Target, the aromatic-amino-acid aminotransferase from the Pseudomonas syringae group: MLNTPHLREQWLSEVEAMRVRIIDMRTRLVEVLAQKVSGRDFSFILRQSGMFSYTGLTPQQVDELKDVHGIYMLRSGRVCMAGLNEGNIDKVCNAIASLFTH

Starting design, an 82-residue minibinder: GPPPLSEAELNEYMKFAIDYLKNLGSASAAEVREVGRRLLDYARRNKPPSVVREAERWARSATDEPEDLANFLFSVLVAIRQ

Backbone model:
């Protein structure tokens, strides 16, 4: 397929697939965290949009995720929803939950 | 302001946006904002205000951090898809 309209349709299909997965992963992240972390409400994440969501984690907590758990998150406390999937979501949530159990 | 994007320019800007989302930081904040603004202008002309509302919010709130710029570009592409 060599014409421009087909390429545009392909790119928009990729955007839609990303959108659907991002919404699903954001929902899953908040649901699993709610099961594992009592006393801290992450539901504000559900009201966010885009590929990256703010988690409210501190730079120090982000450093611990990287150093102890091998989980990469931006030091601003942003997590890339596009980087979450069925294979890693539980590990990510477990690591985040550990920050709140002391 | 600049003339509306031609069909070829629209596709080039969309490709740029998609490529940036796959490799954050691959372009300057100024380039990303220029592309995002032009794509948003296209969305404004072609979509109802309700469809572009989230992209408008990101256009106002996004910092020059690659992640904010990514959220801006993504929101515009979602609007164009709608």
């Amino acid at each position: 397929m060599l014409n421009t309209p087909h390429l545009r349709e392909q790119w928009l299909s990729e955007v839609e697939a990303m959108r659907v997965r991002i919404i699903d992963m954001r929902t899953r992240l908040v649901e699993v965290l709610a099961q594992k972390v009592s006393g801290r409400d992450f539901s504000f994440i559900l009201r966010q949009s885009g590929m990256f969501s703010y988690t409210g984690l501190t730079p120090q907590q982000v450093d611990e995720l990287k150093d102890v758990h091998g989980i990469y998150m931006l030091r601003s406390g942003r997590v890339c929803m596009a980087g979450l999937n069925e294979g890693n979501i539980d590990k990510v949530c477990n690591a985040i939950a550990s920050l709140f159990t002391h | 302001g600049p003339p509306p994007l031609s069909e070829a320019e629209l596709n080039e800007y969309m490709k740029f946006a998609i490529d940036y989302l796959k490799n954050l930081g691959s372009a300057s904040a100024a380039e990303v904002r220029e592309v995002g603004r032009r794509l948003l202008d296209y969305a404004r002309r072609n979509k109802p205000p309700s469809v572009v509302r989230e992209a408008e919010r990101w256009a106002r709130s996004a910092t020059d951090e690659p992640e904010d710029l990514a959220n801006f570009l993504f929101s515009v592409l979602v609007a164009i898809r709608q």

The site combined a helical stretch of the target, running from R8 through W11 and V15 to I22, with the S49 to M51 loop and nearby F52, L74 and R78. Binder helix 1 lay against target R8, W11 and L12, helix 3 touched target S49, and helix 4 stretched from target F52 and R78 across to L12. The structures and binding outcomes described here were all computed, and no affinity measurement backs them. Each trial made an edit to the working design, meaning the best design up to that point.

Trial 1, E67K, was predicted to bind far worse. Binder E67, in helix 4, had rested against target F52, L74 and R78, and with lysine there the binder could not be placed reliably. Putting a positive charge beside target R78 may have contributed, since it replaced a likely attraction with repulsion. The starting sequence remained the working design.

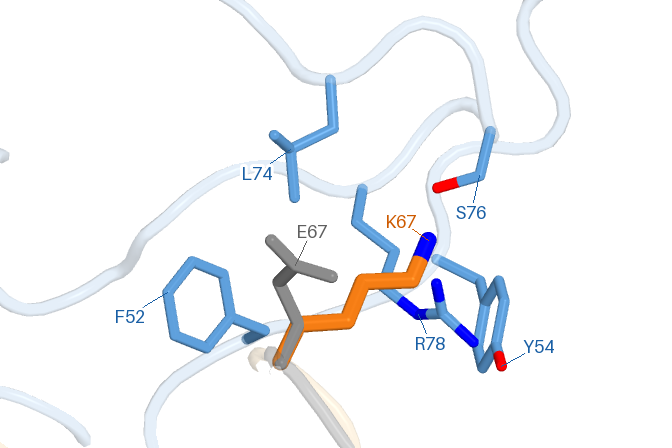
E67K laid onto the earlier design's pose, with the old side chain in gray, the new one in orange and target residues, including F52, L74 and R78, in blue. The close-ups each come from a single predicted structure, whose polar contacts are dashed; only those that persist from model to model count as bonds in the text.

In trial 2, R81T was predicted to be neutral and was not kept. At the end of binder helix 4, arginine had touched target L12 and E16, whereas threonine touched L12 and V15. The shorter, branched side chain apparently traded one contact for another of similar value.

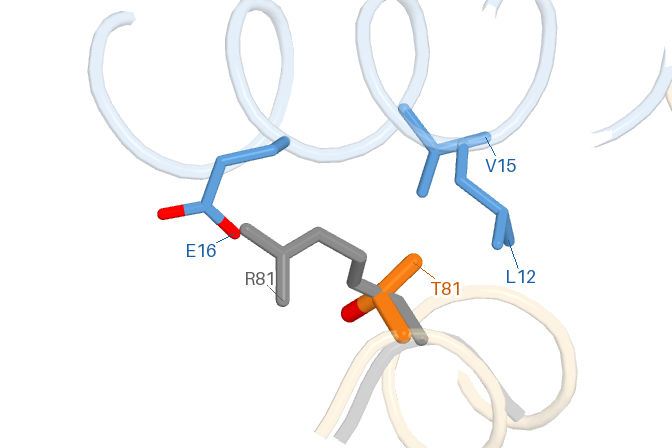
R81T beside target L12, V15 and E16.

With E54H in trial 3, predicted affinity was much lower. Binder E54, in helix 3, had leaned on target S49 and hydrogen-bonded to it, and the histidine variant gave no dependable binding mode. A rigid imidazole may have been unable to reach the serine in the way the flexible glutamate did.

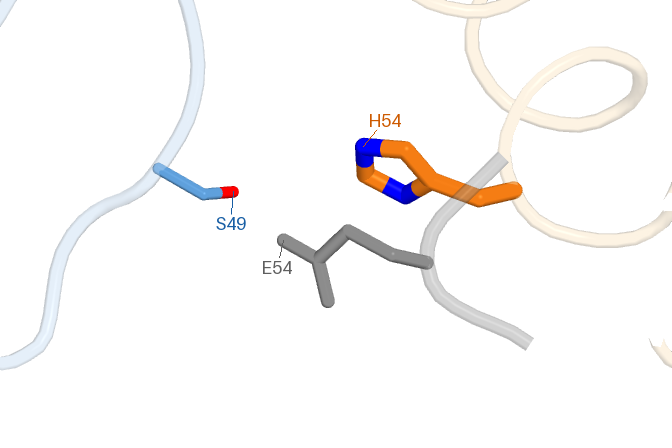
E54H next to target S49.

Trial 4 introduced A70Q, which was predicted to be deleterious. The binder's alanine, in helix 4, had sat against the ring of target F52, and the variant's position on the target was uncertain. A spot that suited a methyl group probably had little room for a longer, polar side chain.

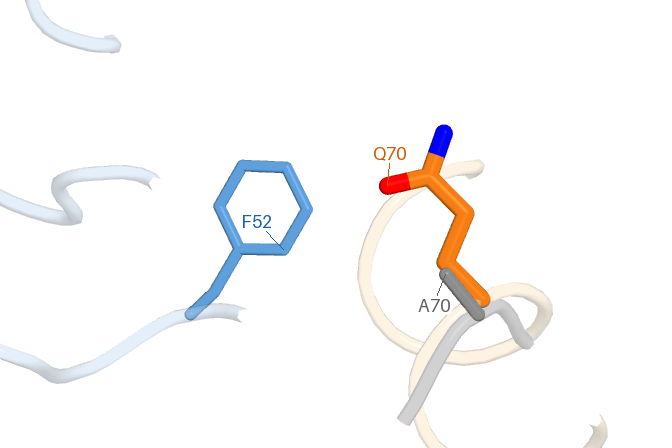
A70Q next to target F52.

E67F, in trial 5, was predicted to bind worse. Phenylalanine kept the contacts with target F52 and L74 but lost the one with R78. Elsewhere, binder I18 gained contact with target V15, and binder W58 lost its hydrogen bond to target S49. A ring could serve the hydrophobic neighbours, but that seemingly did not make up for removing an acid from beside the arginine.

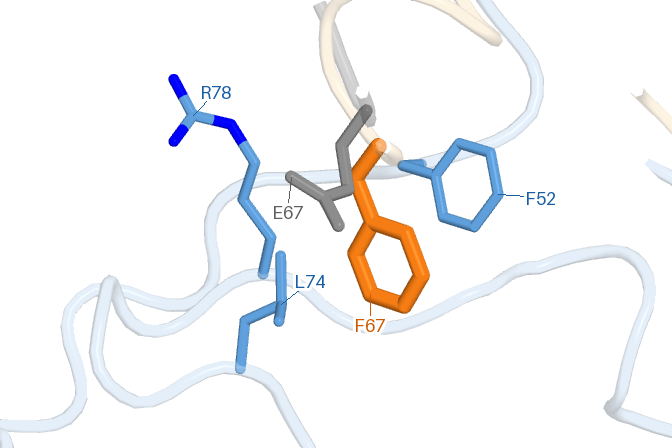
E67F among target F52, L74 and R78.

Trial 6, R81H, left predicted affinity about the same, and the working design stood. Histidine met target L12 and E16 just as arginine had, while binder L10 lost contact with target R8. This suggested that the arginine's full positive charge contributed little in the starting design.

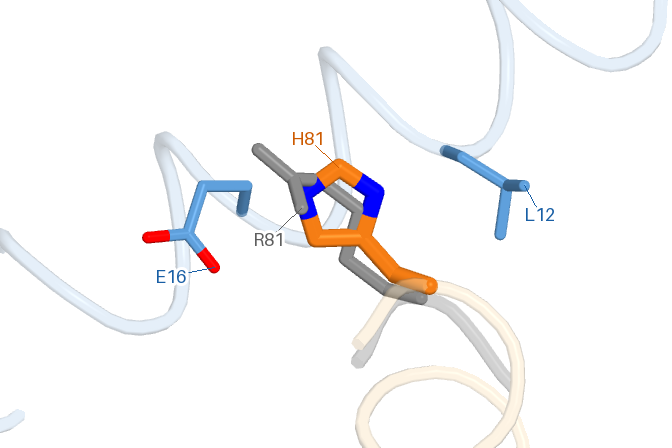
R81H beside target L12 and E16.

In trial 7, E67Y was predicted to be strongly deleterious. Where glutamate had contacted target F52, L74 and R78, tyrosine yielded no trustworthy complex to inspect. Lysine, phenylalanine and tyrosine all removed the negative charge near target R78, the simplest shared explanation for their losses. The contacts did not show why tyrosine fared worse than phenylalanine.

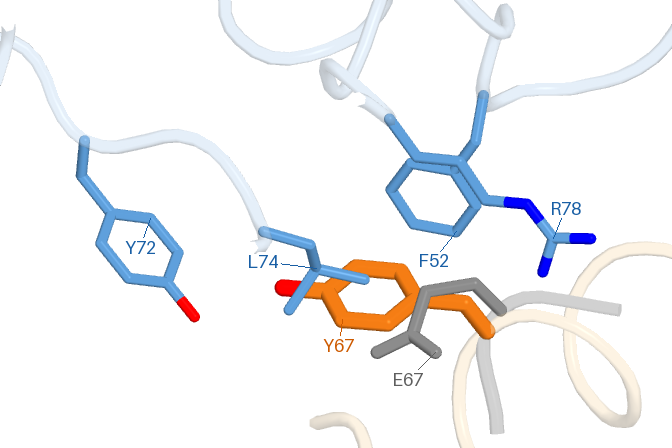
E67Y with target F52, Y72, L74 and R78.

Trial 8 made E54Q, with essentially no change in predicted affinity, and the edit was not retained. Glutamine preserved both the packing and the hydrogen bond with target S49. Taken with the histidine result, this implied that length and hydrogen-bonding geometry mattered more than charge at this position.

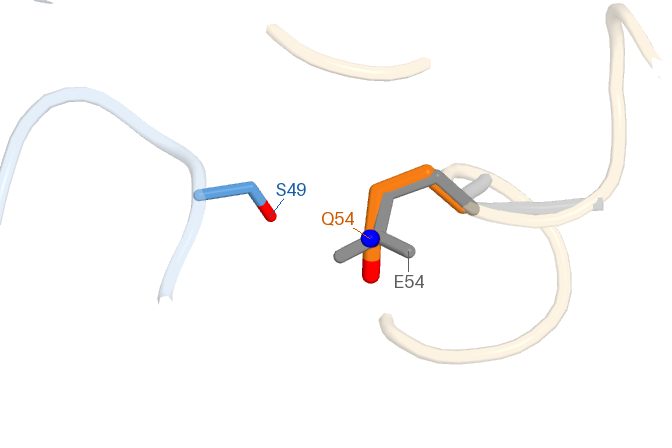
E54Q next to target S49.

L77Y, in trial 9, was predicted to bind much worse. Binder L77, in helix 4, had made a hydrophobic contact with target V15, and no convincing arrangement emerged for the variant. A larger ring tipped with a hydroxyl probably could not fit where the two helices met.

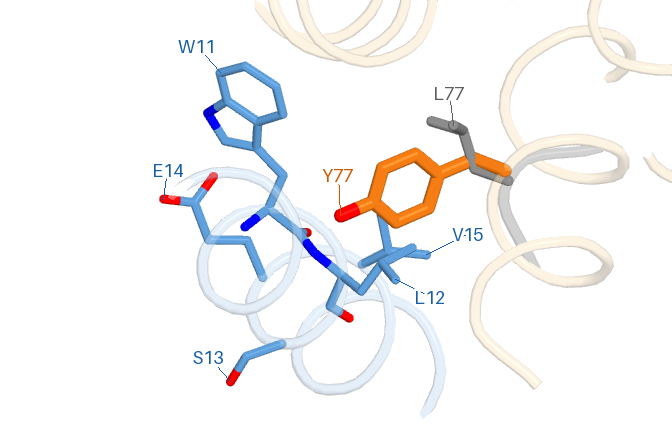
L77Y laid onto the earlier design's pose, with target W11 through V15.

Trial 10, N71D, was predicted to bind better and became the working design. In binder helix 4, asparagine had lain against target G50 and hydrogen-bonded to the backbone of M51 and F52. Aspartate kept the G50 contact and the M51 bond, gave up the F52 bond and formed a salt bridge with target R78. Adding charge at almost unchanged size plausibly helped, as D71 joined binder E67 and D68 around that arginine.

The edit also shifted more distant contacts. Binder I18 reached target V15, and binder R81 formed a salt bridge with target E16. Target R8 lost its hydrogen bond with binder N11 and its contact with binder M14, and the bond from binder W58 to target S49 disappeared.

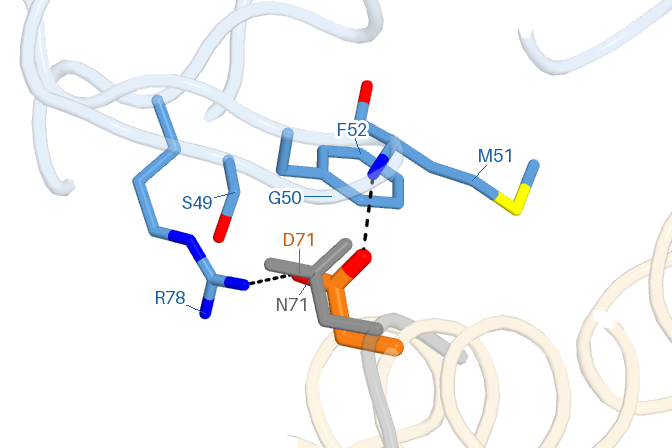
N71D with target S49, G50, M51, F52 and R78.

For F74A in trial 11, predicted affinity was far lower than that of the N71D working design. Binder F74, in helix 4, had nestled among target M18, R19, I22, G50 and M51, bridging the target's helix and loop. The alanine variant had no well-defined placement, most likely because a methyl group left that pocket unfilled.

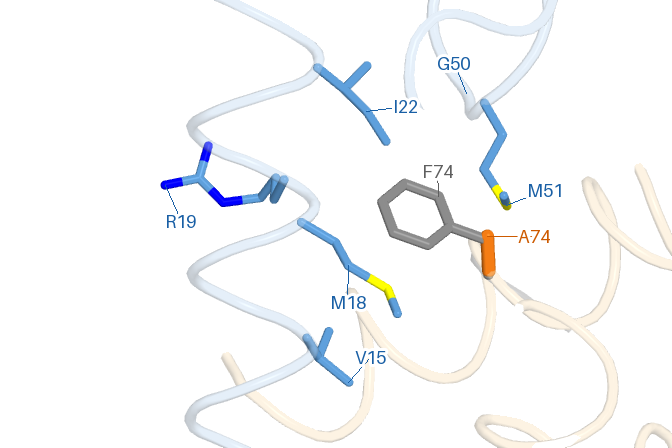
F74A laid onto the earlier design's pose, with target residues including M18, R19, I22, G50 and M51.

Trial 12, I80Q, was predicted to be highly deleterious. Binder I80, in helix 4, had only grazed target L12, yet the glutamine variant could not be positioned with confidence. So slight a contact did not explain the size of the loss. The isoleucine may have supported the binder's own hydrophobic packing, a role a polar amide would fill poorly.

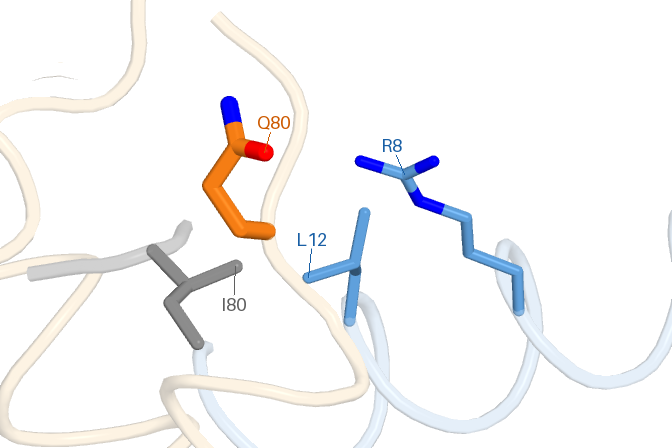
I80Q laid onto the earlier design's pose, near target R8 and L12.

In trial 13, R81V was predicted to be beneficial and was carried forward with N71D. Arginine had contacted target L12 and formed a salt bridge with E16; valine gave up E16 and settled against target W11, L12 and V15. Target W11 also gained contacts from binder L10 and I80 and a hydrogen bond from binder N11. Binder K15 lost contact with that tryptophan, as did binder M14 with target L12.

The likely gain was a compact hydrophobic cluster around target W11. Threonine has a similar shape but carries a hydroxyl, and histidine is also polar, which could explain their neutral results. Both were tried before N71D, however, so the comparison was imperfect.

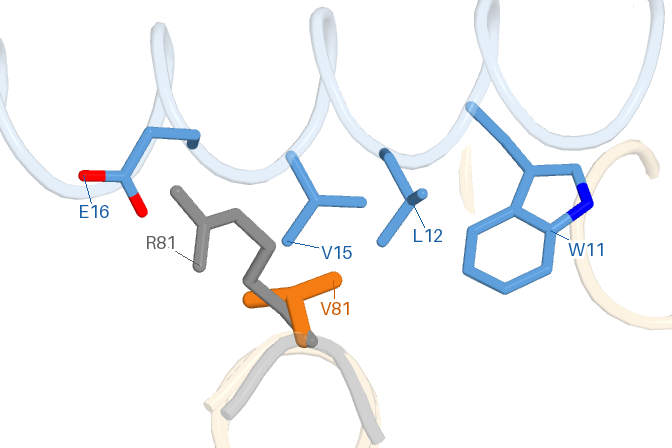
R81V with target W11, L12, V15 and E16.

Trial 14, L21V, was predicted to bind about as well as the N71D/R81V working design and was not adopted. Valine, in binder helix 1, reached target M18 and M51 as leucine had, and binder K22 added packing against target E14. The flexible methionines may have accommodated either aliphatic side chain.

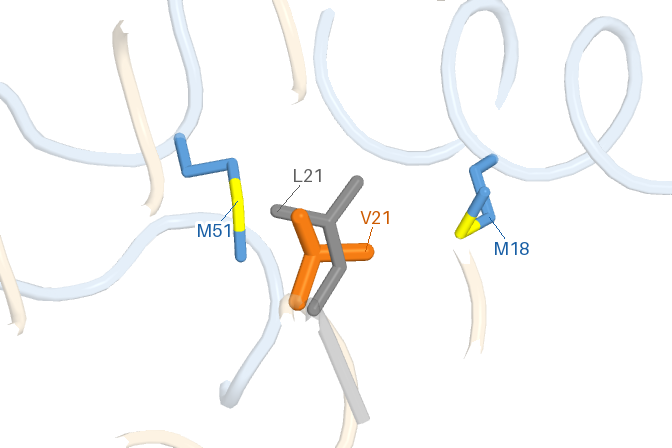
L21V beside target M18 and M51.

E7Q, in trial 15, was predicted to be neutral, so the glutamate stayed. Binder E7, early in helix 1, had touched target T4 and formed a salt bridge with R8, while glutamine kept only the T4 contact. An ion pair at the rim of an interface competes with water, which may be why this one seemed dispensable.

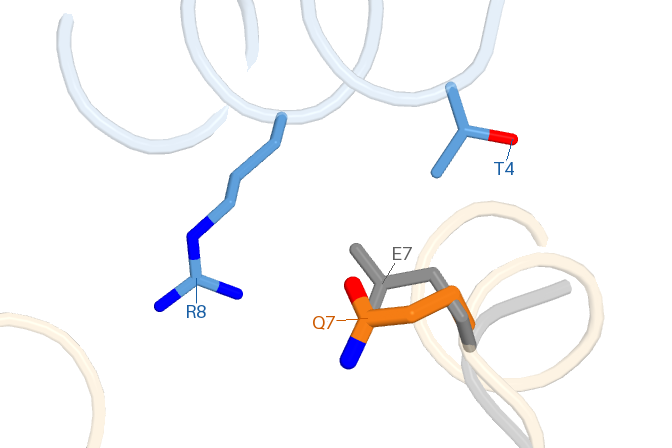
E7Q near target T4 and R8.

With F74Y in trial 16, predicted affinity was higher, and the edit joined the working design. Tyrosine contacted the same target residues as phenylalanine: M18, R19, I22, G50 and M51. No new hydrogen bond appeared, so the contacts did not account for the gain. Tyrosine kept the ring that alanine lacked, and its hydroxyl may have suited the pocket's more polar edge.

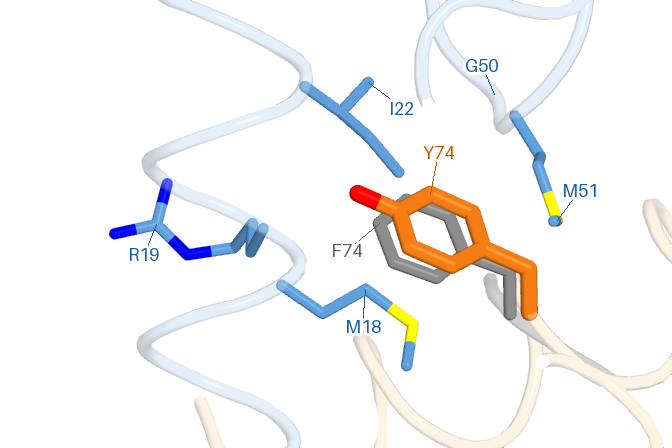
F74Y among target M18, R19, I22, G50 and M51.

Trial 17 made I18F, which was predicted to bind far worse. Binder I18, in helix 1, had fitted against target W11, E14 and V15, and phenylalanine kept these while adding target M18. Binder K15 regained contact with target W11, but binder L10 lost it, and binder N11 lost both its hydrogen bond to W11 and its contact with target L7. The bulkier ring appeared to gain local contact at the cost of unseating the earlier part of helix 1.

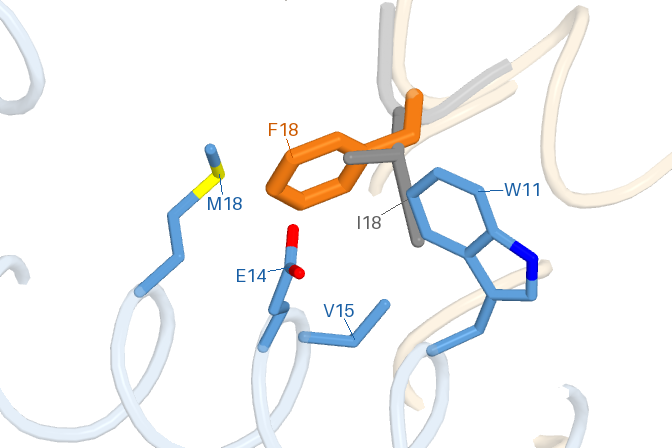
I18F with target W11, E14, V15 and M18.

In trial 18, I80F left predicted affinity roughly unchanged and was not kept. Phenylalanine lay against target W11 as isoleucine had, while neighbouring binder V81 lost its contact with that tryptophan. Alongside the glutamine result, this suggested that position 80 needed hydrophobic character but gained nothing from extra bulk.

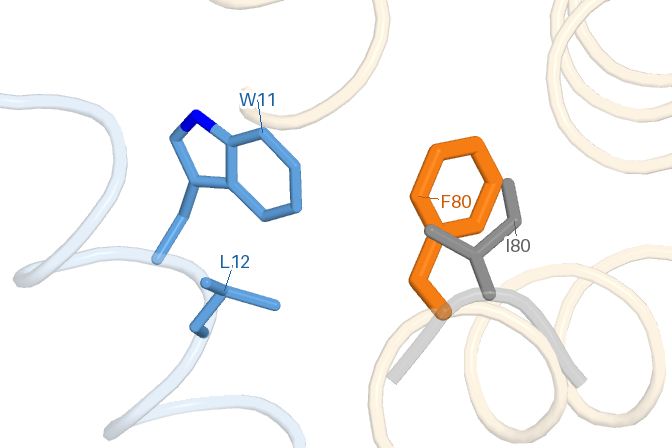
I80F beside target W11 and L12.

The best design overall carried N71D/F74Y/R81V, had a confidently modelled interface and was predicted to bind far better than the start: GPPPLSEAELNEYMKFAIDYLKNLGSASAAEVREVGRRLLDYARRNKPPSVVREAERWARSATDEPEDLADFLYSVLVAIVQ

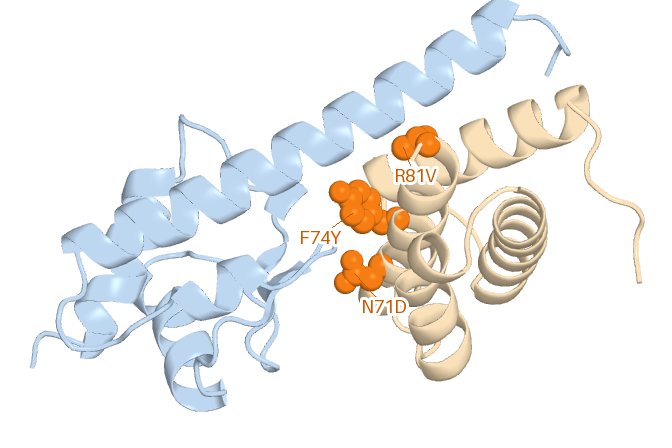
The whole final complex, with the target in pale blue, the binder in pale orange and the N71D/F74Y/R81V side chains as orange spheres.

For this target, the predictions favored a binder whose helix 4 ran from acidic to hydrophobic. Binder E67, D68 and D71 surrounded target R78, with D71 also bonding to the backbone of target M51. Binder position 74 called for an aromatic ring, preferably tyrosine, between the target's helix and loop. Further along, the favored side chains were leucine at 77 against target V15, a hydrophobic residue at 80 and valine at 81 against target W11, L12 and V15. From helix 1, binder L10, N11, M14 and I18 completed the surroundings of target W11.

The predictions tolerated glutamine at binder positions 7 and 54 and valine at 21. They disfavored replacing the acid at 67 with a base or an aromatic ring, removing the ring at 74, and placing histidine at 54 or glutamine at 80. They also argued against extra bulk where a smaller side chain already fitted, as with glutamine at 70, tyrosine at 77 and phenylalanine at 18.